# Substitutions in a minibinder against a Lachnospiraceae transglutaminase-like protein

The binder covered a largely helical surface near the C-terminal end of the target sequence, where nonpolar side chains lay among serines and glutamines, with acidic residues around the edges. The target was a transglutaminase-like domain-containing protein from Lachnospiraceae, possibly represented here by a single domain.

Target sequence: MGMDYPALLRENQSFRSDYPAEIKYAFSCKEYESLEKEYGIHETAGKGSTFLQAVNLLEWVNKNIRHKGNYDNSDPQDALHLLTLAYKKDNTGINCLSMSIILSECLLASGIYARVVYMIPKAADDGDNHVVAEAFIAEWNKWIMLDPTYGSYCCDSSGEVLNLYEIRKRIINDEEYFFSDKLNYNGETVSDLADLKEYYAKNLFFLRSKARQGYGMHREYGDMVEMAPINFDVHERMLLNLQYRLHEYGECDLFTDWMSYESQLDNRYVDIETFYEPPCDREN

Starting binder sequence: MSREEIIKAIEEILKALKKVAKEFKETGDKKDELEVLRLMYRLYKLAFRNNIDMDDPDIKKLMKEIKKALKDSGKYYEIFKKLFG

This is the structural model for those sequences.
Amino acid sequence: MGMDYPALLRENQSFRSDYPAEIKYAFSCKEYESLEKEYGIHETAGKGSTFLQAVNLLEWVNKNIRHKGNYDNSDPQDALHLLTLAYKKDNTGINCLSMSIILSECLLASGIYARVVYMIPKAADDGDNHVVAEAFIAEWNKWIMLDPTYGSYCCDSSGEVLNLYEIRKRIINDEEYFFSDKLNYNGETVSDLADLKEYYAKNLFFLRSKARQGYGMHREYGDMVEMAPINFDVHERMLLNLQYRLHEYGECDLFTDWMSYESQLDNRYVDIETFYEPPCDREN
Amino acid sequence: MSREEIIKAIEEILKALKKVAKEFKETGDKKDELEVLRLMYRLYKLAFRNNIDMDDPDIKKLMKEIKKALKDSGKYYEIFKKLFG
Repeated sequence: MGMDYPALLRENQSFRSDYPAEIKYAFSCKEYESLEKEYGIHETAGKGSTFLQAVNLLEWVNKNIRHKGNYDNSDPQDALHLLTLAYKKDNTGINCLSMSIILSECLLASGIYARVVYMIPKAADDGDNHVVAEAFIAEWNKWIMLDPTYGSYCCDSSGEVLNLYEIRKRIINDEEYFFSDKLNYNGETVSDLADLKEYYAKNLFFLRSKARQGYGMHREYGDMVEMAPINFDVHERMLLNLQYRLHEYGECDLFTDWMSYESQLDNRYVDIETFYEPPCDREN
Repeated sequence: MSREEIIKAIEEILKALKKVAKEFKETGDKKDELEVLRLMYRLYKLAFRNNIDMDDPDIKKLMKEIKKALKDSGKYYEIFKKLFG
């Protein structure tokens, strides 16, 4: 390893701005009624502030769903299917993407703007990316990060709750940030906070999200936007990753499946500043 | 893309692939390998996004020529067959 991730991020502060981020958020769908009926998500969220509702849902996902990083996404990637899988007695866990999909769709079902955000390292041979949810807290007029894998959000020293872009800036400026009090992994205390912070810093090189956020939107491949440093080529990184996977795994079938997957991505670079603005458009 | 534009794009990929696949066979260089991957990706993306007719005689001929260009490239010949066969 030996990489100085704060220095790497500091050298890459300027982002591409080819297009404004025009994310569409869908709040109306029949499956939200099923989420409430089967899992009581509105009772779980409660009647408090938007932040309290978001934290209640975060904690619910973290407490009731086991994380397993090598879950292969073979089940349909929407909250009802994933919750059914997660509640099976013989299930050993689902990954950070799947947990973030559940949280994001439950937040949307509760009327809270939410999205799944991929945190991606620069190194093309690093397959250990991370995925979280972000929620818009209307009372604060800002986005915040919610990590269901660790049951946590992040704060600065004044207690202001942070989003991924703010966390990235604090790492760049050698400013502290703090995980929330209930931080855990599968119910266990996280003993090495420095290691977790390094994991965050490694995975904050660039961000990816879907252009449409809503129930079941993660079942379908594509429709992705990239928030990447200026002069960084996400397409080139993808090709290097395919080359690495071919050599690491040696399986032609895995390579062809991955090639097919990546060829359907639309590497659309969007402006990270507009991605973190309050949402303007609501899709029914 | 029009059918003519698709055929021209495939011809350009074939021309580039003949050169770089030969170089990769001779060198084993990861730079040459990456270029083979880039060209195969461009071909697959072109085919997928334009829903090309693999039974079209002109396209079929070009794909056979691409397959021939990859023949001595080992695993990339097999990958081509899985992607397009």

The binder had 85 residues, so every residue numbered above 200 belongs to the target. At the start, binder helix 2 lay against the target's helical stretches H235 to H247 and D253 to Q264, while binder helix 4 met L246, D253, F255, T256 and M259. All structures were computed, and every binding outcome was a prediction from a modeled interface, not a measurement.

## 1. F48L

Per the model, binding after F48L moved neither up nor down relative to the starting design. On helix 2, F48 had rested against target Q264, whereas leucine only grazed S263 and Q264. The aromatic contact therefore seemed to contribute little, and the starting design remained the running best.

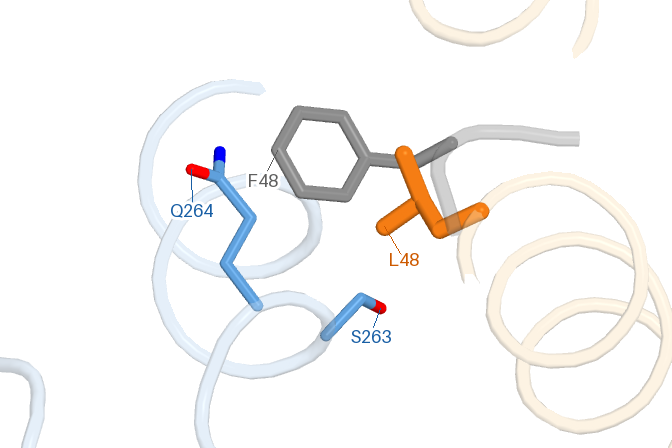
F48L beside target S263 and Q264, with the old side chain gray, the new one orange and target residues blue. In every panel, a dashed line is a polar contact in that particular model; the discussion ignores those that don't recur across predictions.

## 2. Y44F

Modeling suggested that, upon Y44F, the binder retained its affinity. Y44, on helix 2, had lain against target S260 and S263 and hydrogen-bonded to S260. Phenylalanine kept the packing without the bond, and binder L83 lost touch with target M259. The hydroxyl appeared dispensable, but the substitution was not carried forward.

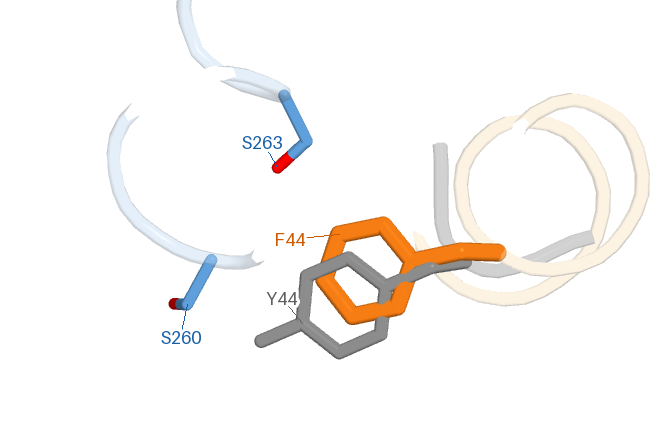
Y44F with target S260 and S263.

## 3. Y44E

Against the target, Y44E made for a worse predicted binder. The tyrosine's contacts with S260 and S263 could not be compared with new ones, because the mutant had no reliable placement. A negative charge may have been unwelcome on this already acidic surface. Y44 stayed.

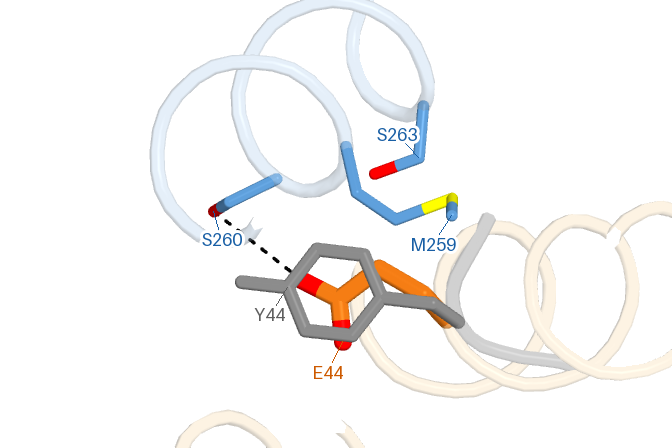
Y44E with target M259, S260 and S263.

## 4. K45R

With K45R, the binder's modeled hold on the target tightened. The lysine on helix 2 had only brushed target S263, whereas arginine hydrogen-bonded to the backbone of S263 and L265. Its broad guanidinium group probably suited the carbonyls left exposed where the target helix gave way to a loop. This mutant became the running best.

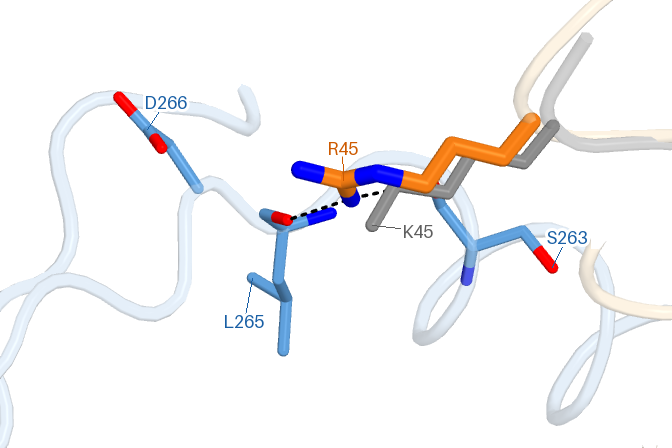
K45R with target S263, L265 and D266.

## 5. Y44T

After Y44T, computed binding moved upward relative to the running best. Threonine kept the contact with target S263 but gave up S260, and binder L83 lost M259. Elsewhere, binder L37 gained packing against target L242 and M259, and Y41 gained a hydrogen bond to the E262 backbone. A small, uncharged residue may have let helix 2 settle more favorably. Y44T was carried forward with K45R.

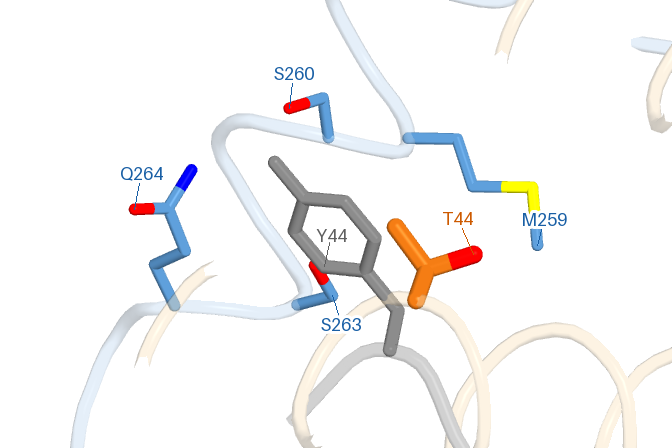
Y44T with target M259, S260, S263 and Q264.

## 6. L34A and F48Y

Modeling suggested that, upon L34A and F48Y together, the binder lost a great deal of affinity. L34, on helix 2, had packed against target L239, L240 and Q243, but alanine merely skimmed L240 and Q243. Y48 kept Q264 and added S260. Among other shifts, binder L37 traded L242 and M259 for L239 and F255, and R38 lost L239. Reduced nonpolar packing was a plausible cause, although this mutant could not separate the substitutions. Neither was kept.

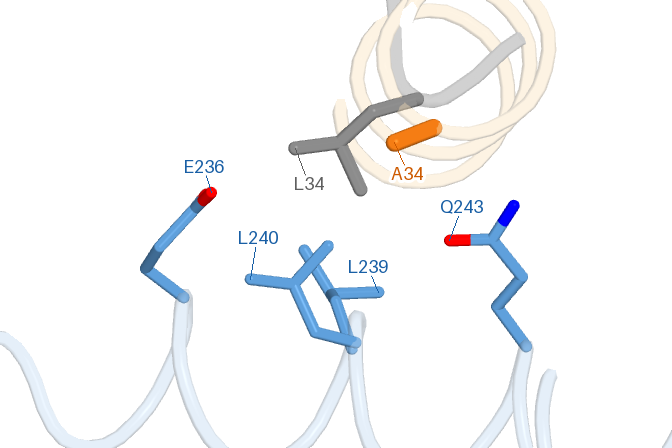
L34A with target E236, L239, L240 and Q243.

## 7. L34I

L34I made for a far worse binder in the prediction. Isoleucine still met target L240 and Q243 but no longer reached L239. It matches leucine in size but branches closer to the backbone, so the position seemed to need a particular shape as well as a nonpolar side chain. L34 stayed.

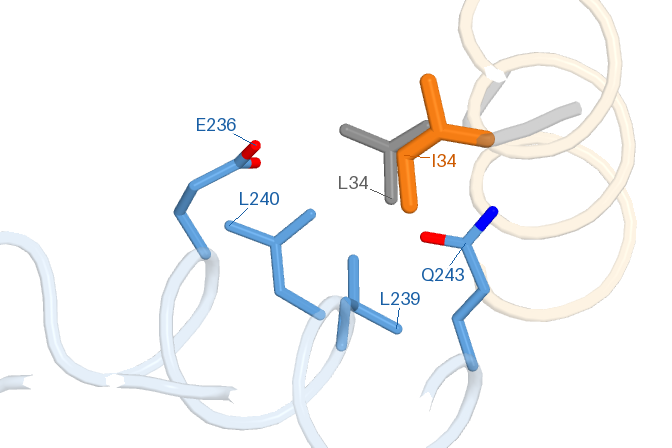
L34I with target E236, L239, L240 and Q243.

## 8. Y41H

With Y41H, the predicted hold loosened sharply. From helix 2, Y41 had spread across target H235, M238, L239, E262 and S263 and bonded to the E262 backbone. Histidine touched only L239 and M259. The smaller, more polar ring probably filled this partly nonpolar space between the target helices poorly, and it was not kept.

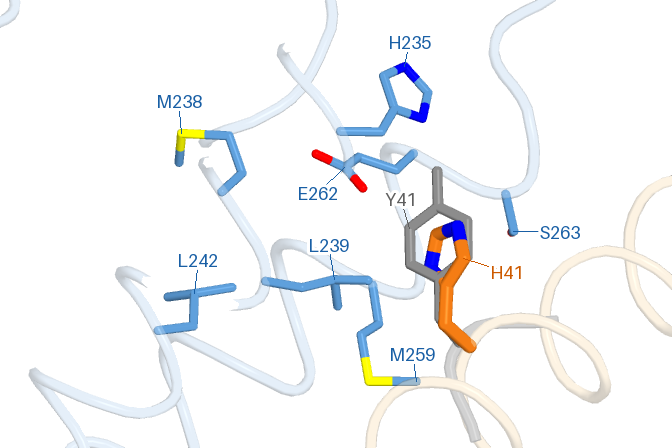
Y41H with target H235, M238, L239, L242, M259, E262 and S263.

## 9. I79E

Per the model, binding after I79E fell far below that of the running best. On helix 4, I79 had sat against target L246, E251, F255 and T256. The mutant could not be placed with confidence. A carboxylate would likely have been costly to bury against leucine and phenylalanine, especially beside E251. I79 was retained.

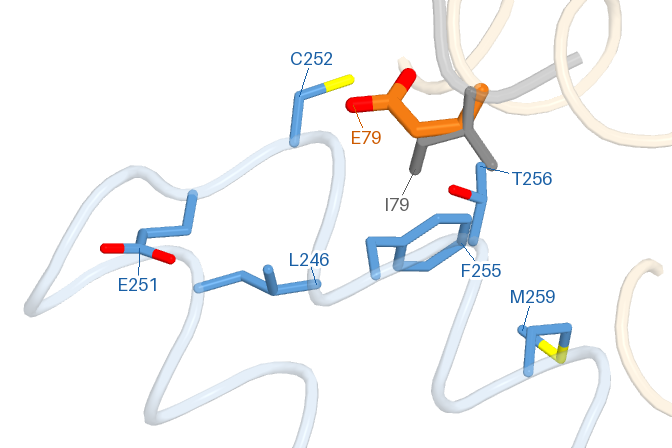
I79E with target L246, E251, C252, F255, T256 and M259.

## 10. E33D and L37R

Upon E33D and L37R, the binder lost much of its modeled affinity. On helix 2, E33 had hydrogen-bonded to target Q243 and H247, and L37 had lain against L242, Q243 and M259. No dependable arrangement emerged for the mutant. Aspartate may have been too short for those bonds, or arginine may have forced charge into a nonpolar contact. The effects could not be separated, and both substitutions were dropped.

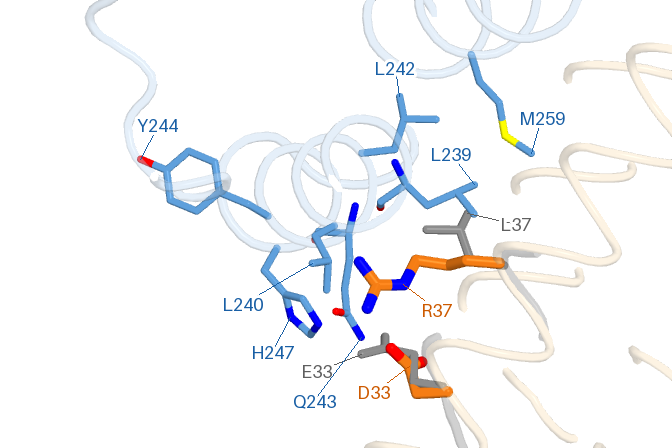
E33D and L37R laid onto the earlier design's pose, near target L242, Q243, H247 and M259.

## 11. K75E

Against the target, K75E was predicted to make a much worse binder. K75, on helix 4, had touched target L246 and E251, and glutamate kept only L246. Binder L34 also lost L239 and Q243, and L37 lost L242, although L37, T44 and I79 found new contacts. Repulsion from E251 may have shifted the binder and disturbed helix 2. K75 stayed.

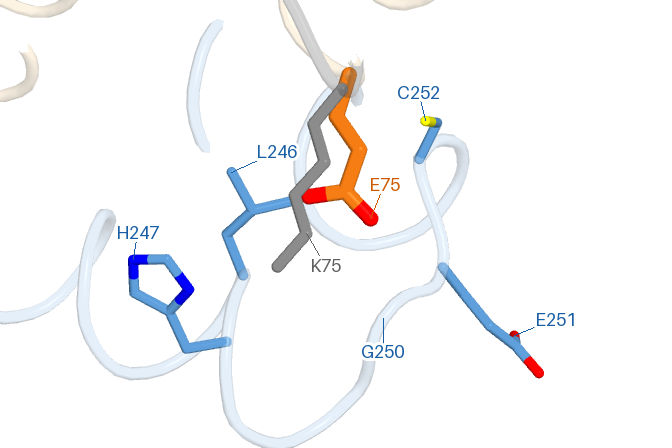
K75E with target L246, H247, G250, E251 and C252.

## 12. Y41F and F48N

With Y41F and F48N, the computed hold on the target tightened. F41 lacked the hydrogen bond to the E262 backbone, but it kept the tyrosine's packing partners and added target L242 and M259. N48 stayed against Q264 and formed hydrogen bonds to S260 and S263. Both fuller nonpolar packing and a polar match to the serines were plausible gains, and this mutant alone could not divide the credit. The pair joined the running best.

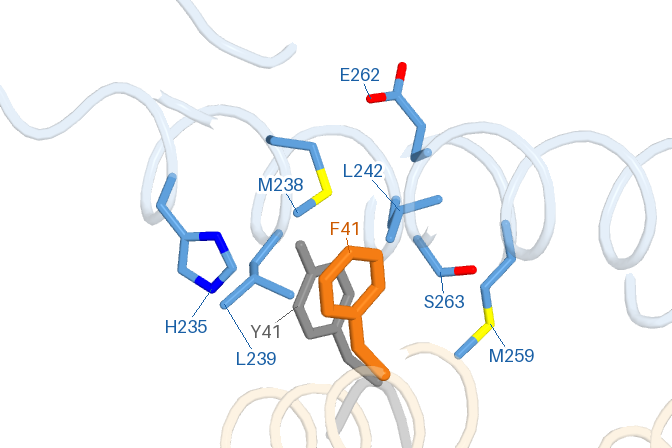
Y41F with target H235, M238, L239, L242, M259, E262 and S263.

## 13. K82F and L83N

After K82F and L83N, predicted binding moved steeply downward. On helix 4, K82 had formed a salt bridge with target D253 and lain along E251, C252 and T256, while L83 had touched T256. The mutant's placement was uncertain. Losing the charge pair, the leucine's packing or both could have been responsible, and neither substitution was kept.

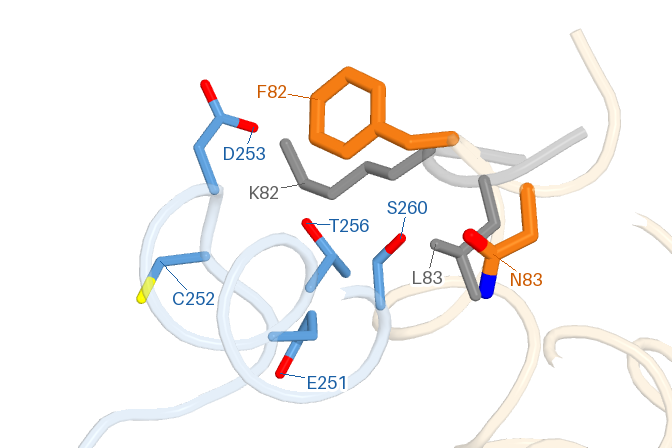
K82F and L83N laid onto the earlier design's pose, near target E251, C252, D253, T256 and S260.

## 14. R45L

Modeling suggested that R45L cost the binder much of its affinity. In the running best, R45 had rested on target S263, bonded to the backbone of S263 and L265, and formed a salt bridge with D266. The mutant gave no trustworthy pose, but a leucine side chain can supply neither hydrogen bonds nor charge. Since lysine had also fared worse than arginine, the guanidinium group itself seemed to matter. R45 stayed.

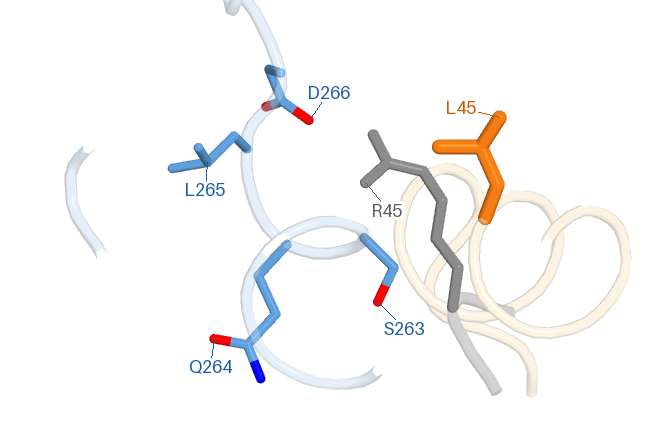
R45L with target S263, Q264, L265 and D266.

## 15. L34A

On its own, L34A made for a far worse modeled binder. Leucine's packing against target L239, L240 and Q243 dwindled to glancing contact with L239 and Q243. Binder F41 also lost M238 and K75 lost E251, while L37 picked up L239. Shortening this side chain was thus enough for a large predicted loss without F48Y, probably because it left a gap over the target leucines. L34 was retained.

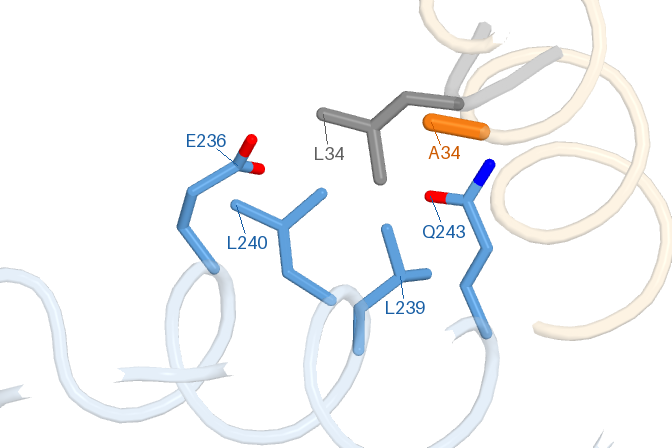
L34A with target E236, L239, L240 and Q243.

## 16. F41Y

With F41Y, the binder's predicted hold loosened. Tyrosine recovered its hydrogen bond to the target E262 backbone but lost L242 and M259. Because N48 remained, this reversal isolated position 41 and showed that phenylalanine had an advantage of its own. The nonpolar packing appeared to be worth more than the hydroxyl's bond, and F41 stayed.

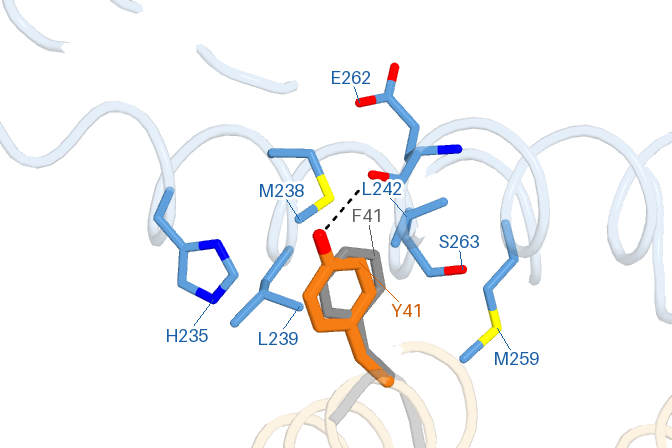
F41Y with target H235, M238, L239, L242, M259, E262 and S263.

## 17. E33H

Per the model, binding after E33H dropped far below that of the running best. E33 had leaned on target Q243 and hydrogen-bonded to it. The mutant could not be positioned reliably, so no new contacts explained the loss. Histidine may have lacked the reach or geometry of the flexible carboxylate, and it was not kept.

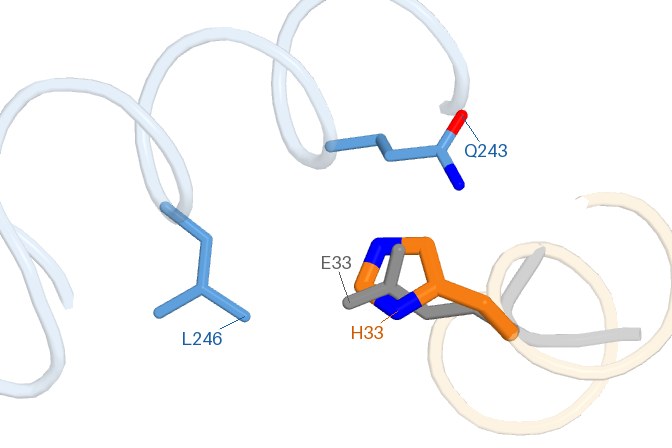
E33H laid onto the earlier design's pose, near target Q243 and L246.

## The overall best design

Mutant 12 was the overall best. It carried Y41F, Y44T, K45R and F48N, all on helix 2, and was predicted to bind far better than the starting design, with a confidently modeled interface.

Final binder sequence: MSREEIIKAIEEILKALKKVAKEFKETGDKKDELEVLRLMFRLTRLANRNNIDMDDPDIKKLMKEIKKALKDSGKYYEIFKKLFG

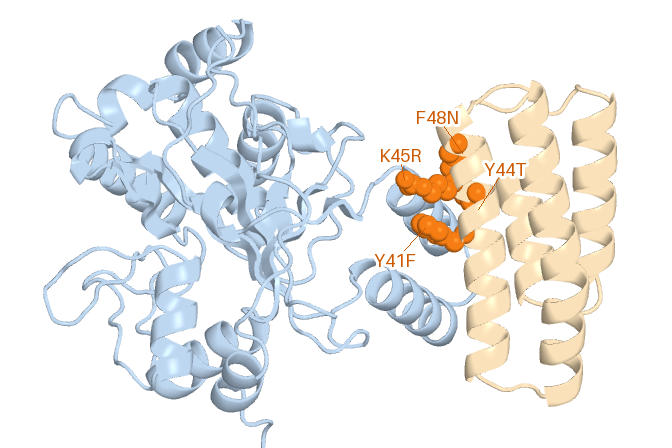
The whole final complex, with the target pale blue, the binder pale orange and the side chains that differ from the start as orange spheres.

## What this target wants from a binder

The predictions favored a nonpolar center on binder helix 2, with L34 against target L239 and L240, L37 against L242 and M259, and F41 spanning both target helices. Shape mattered: leucine far outperformed alanine and isoleucine at 34, while at 41 phenylalanine beat tyrosine, which far outperformed histidine. On helix 4, I79 extended the nonpolar contact to L246 and F255.

Around that center, the predictions favored positive side chains facing the target's acidic residues, with R45 at D266 and the neighboring backbone, K75 beside E251, and K82 at D253. They also favored glutamate at 33 for bonding to Q243 and a small, neutral threonine at 44. Position 48 seemed more permissive, with asparagine matching the nearby serines. The case for L37, N48 and K82 rested on contacts and paired substitutions, so it was less certain.

The changes to avoid, by these predictions, were glutamate at 44, 75 or 79, histidine at 33 or 41, leucine at 45, and a shortened or differently branched side chain at 34. A hydrogen bond was not always worth preserving, since the favored residues at both 41 and 44 gave one up while nonpolar packing against target L242 and M259 increased.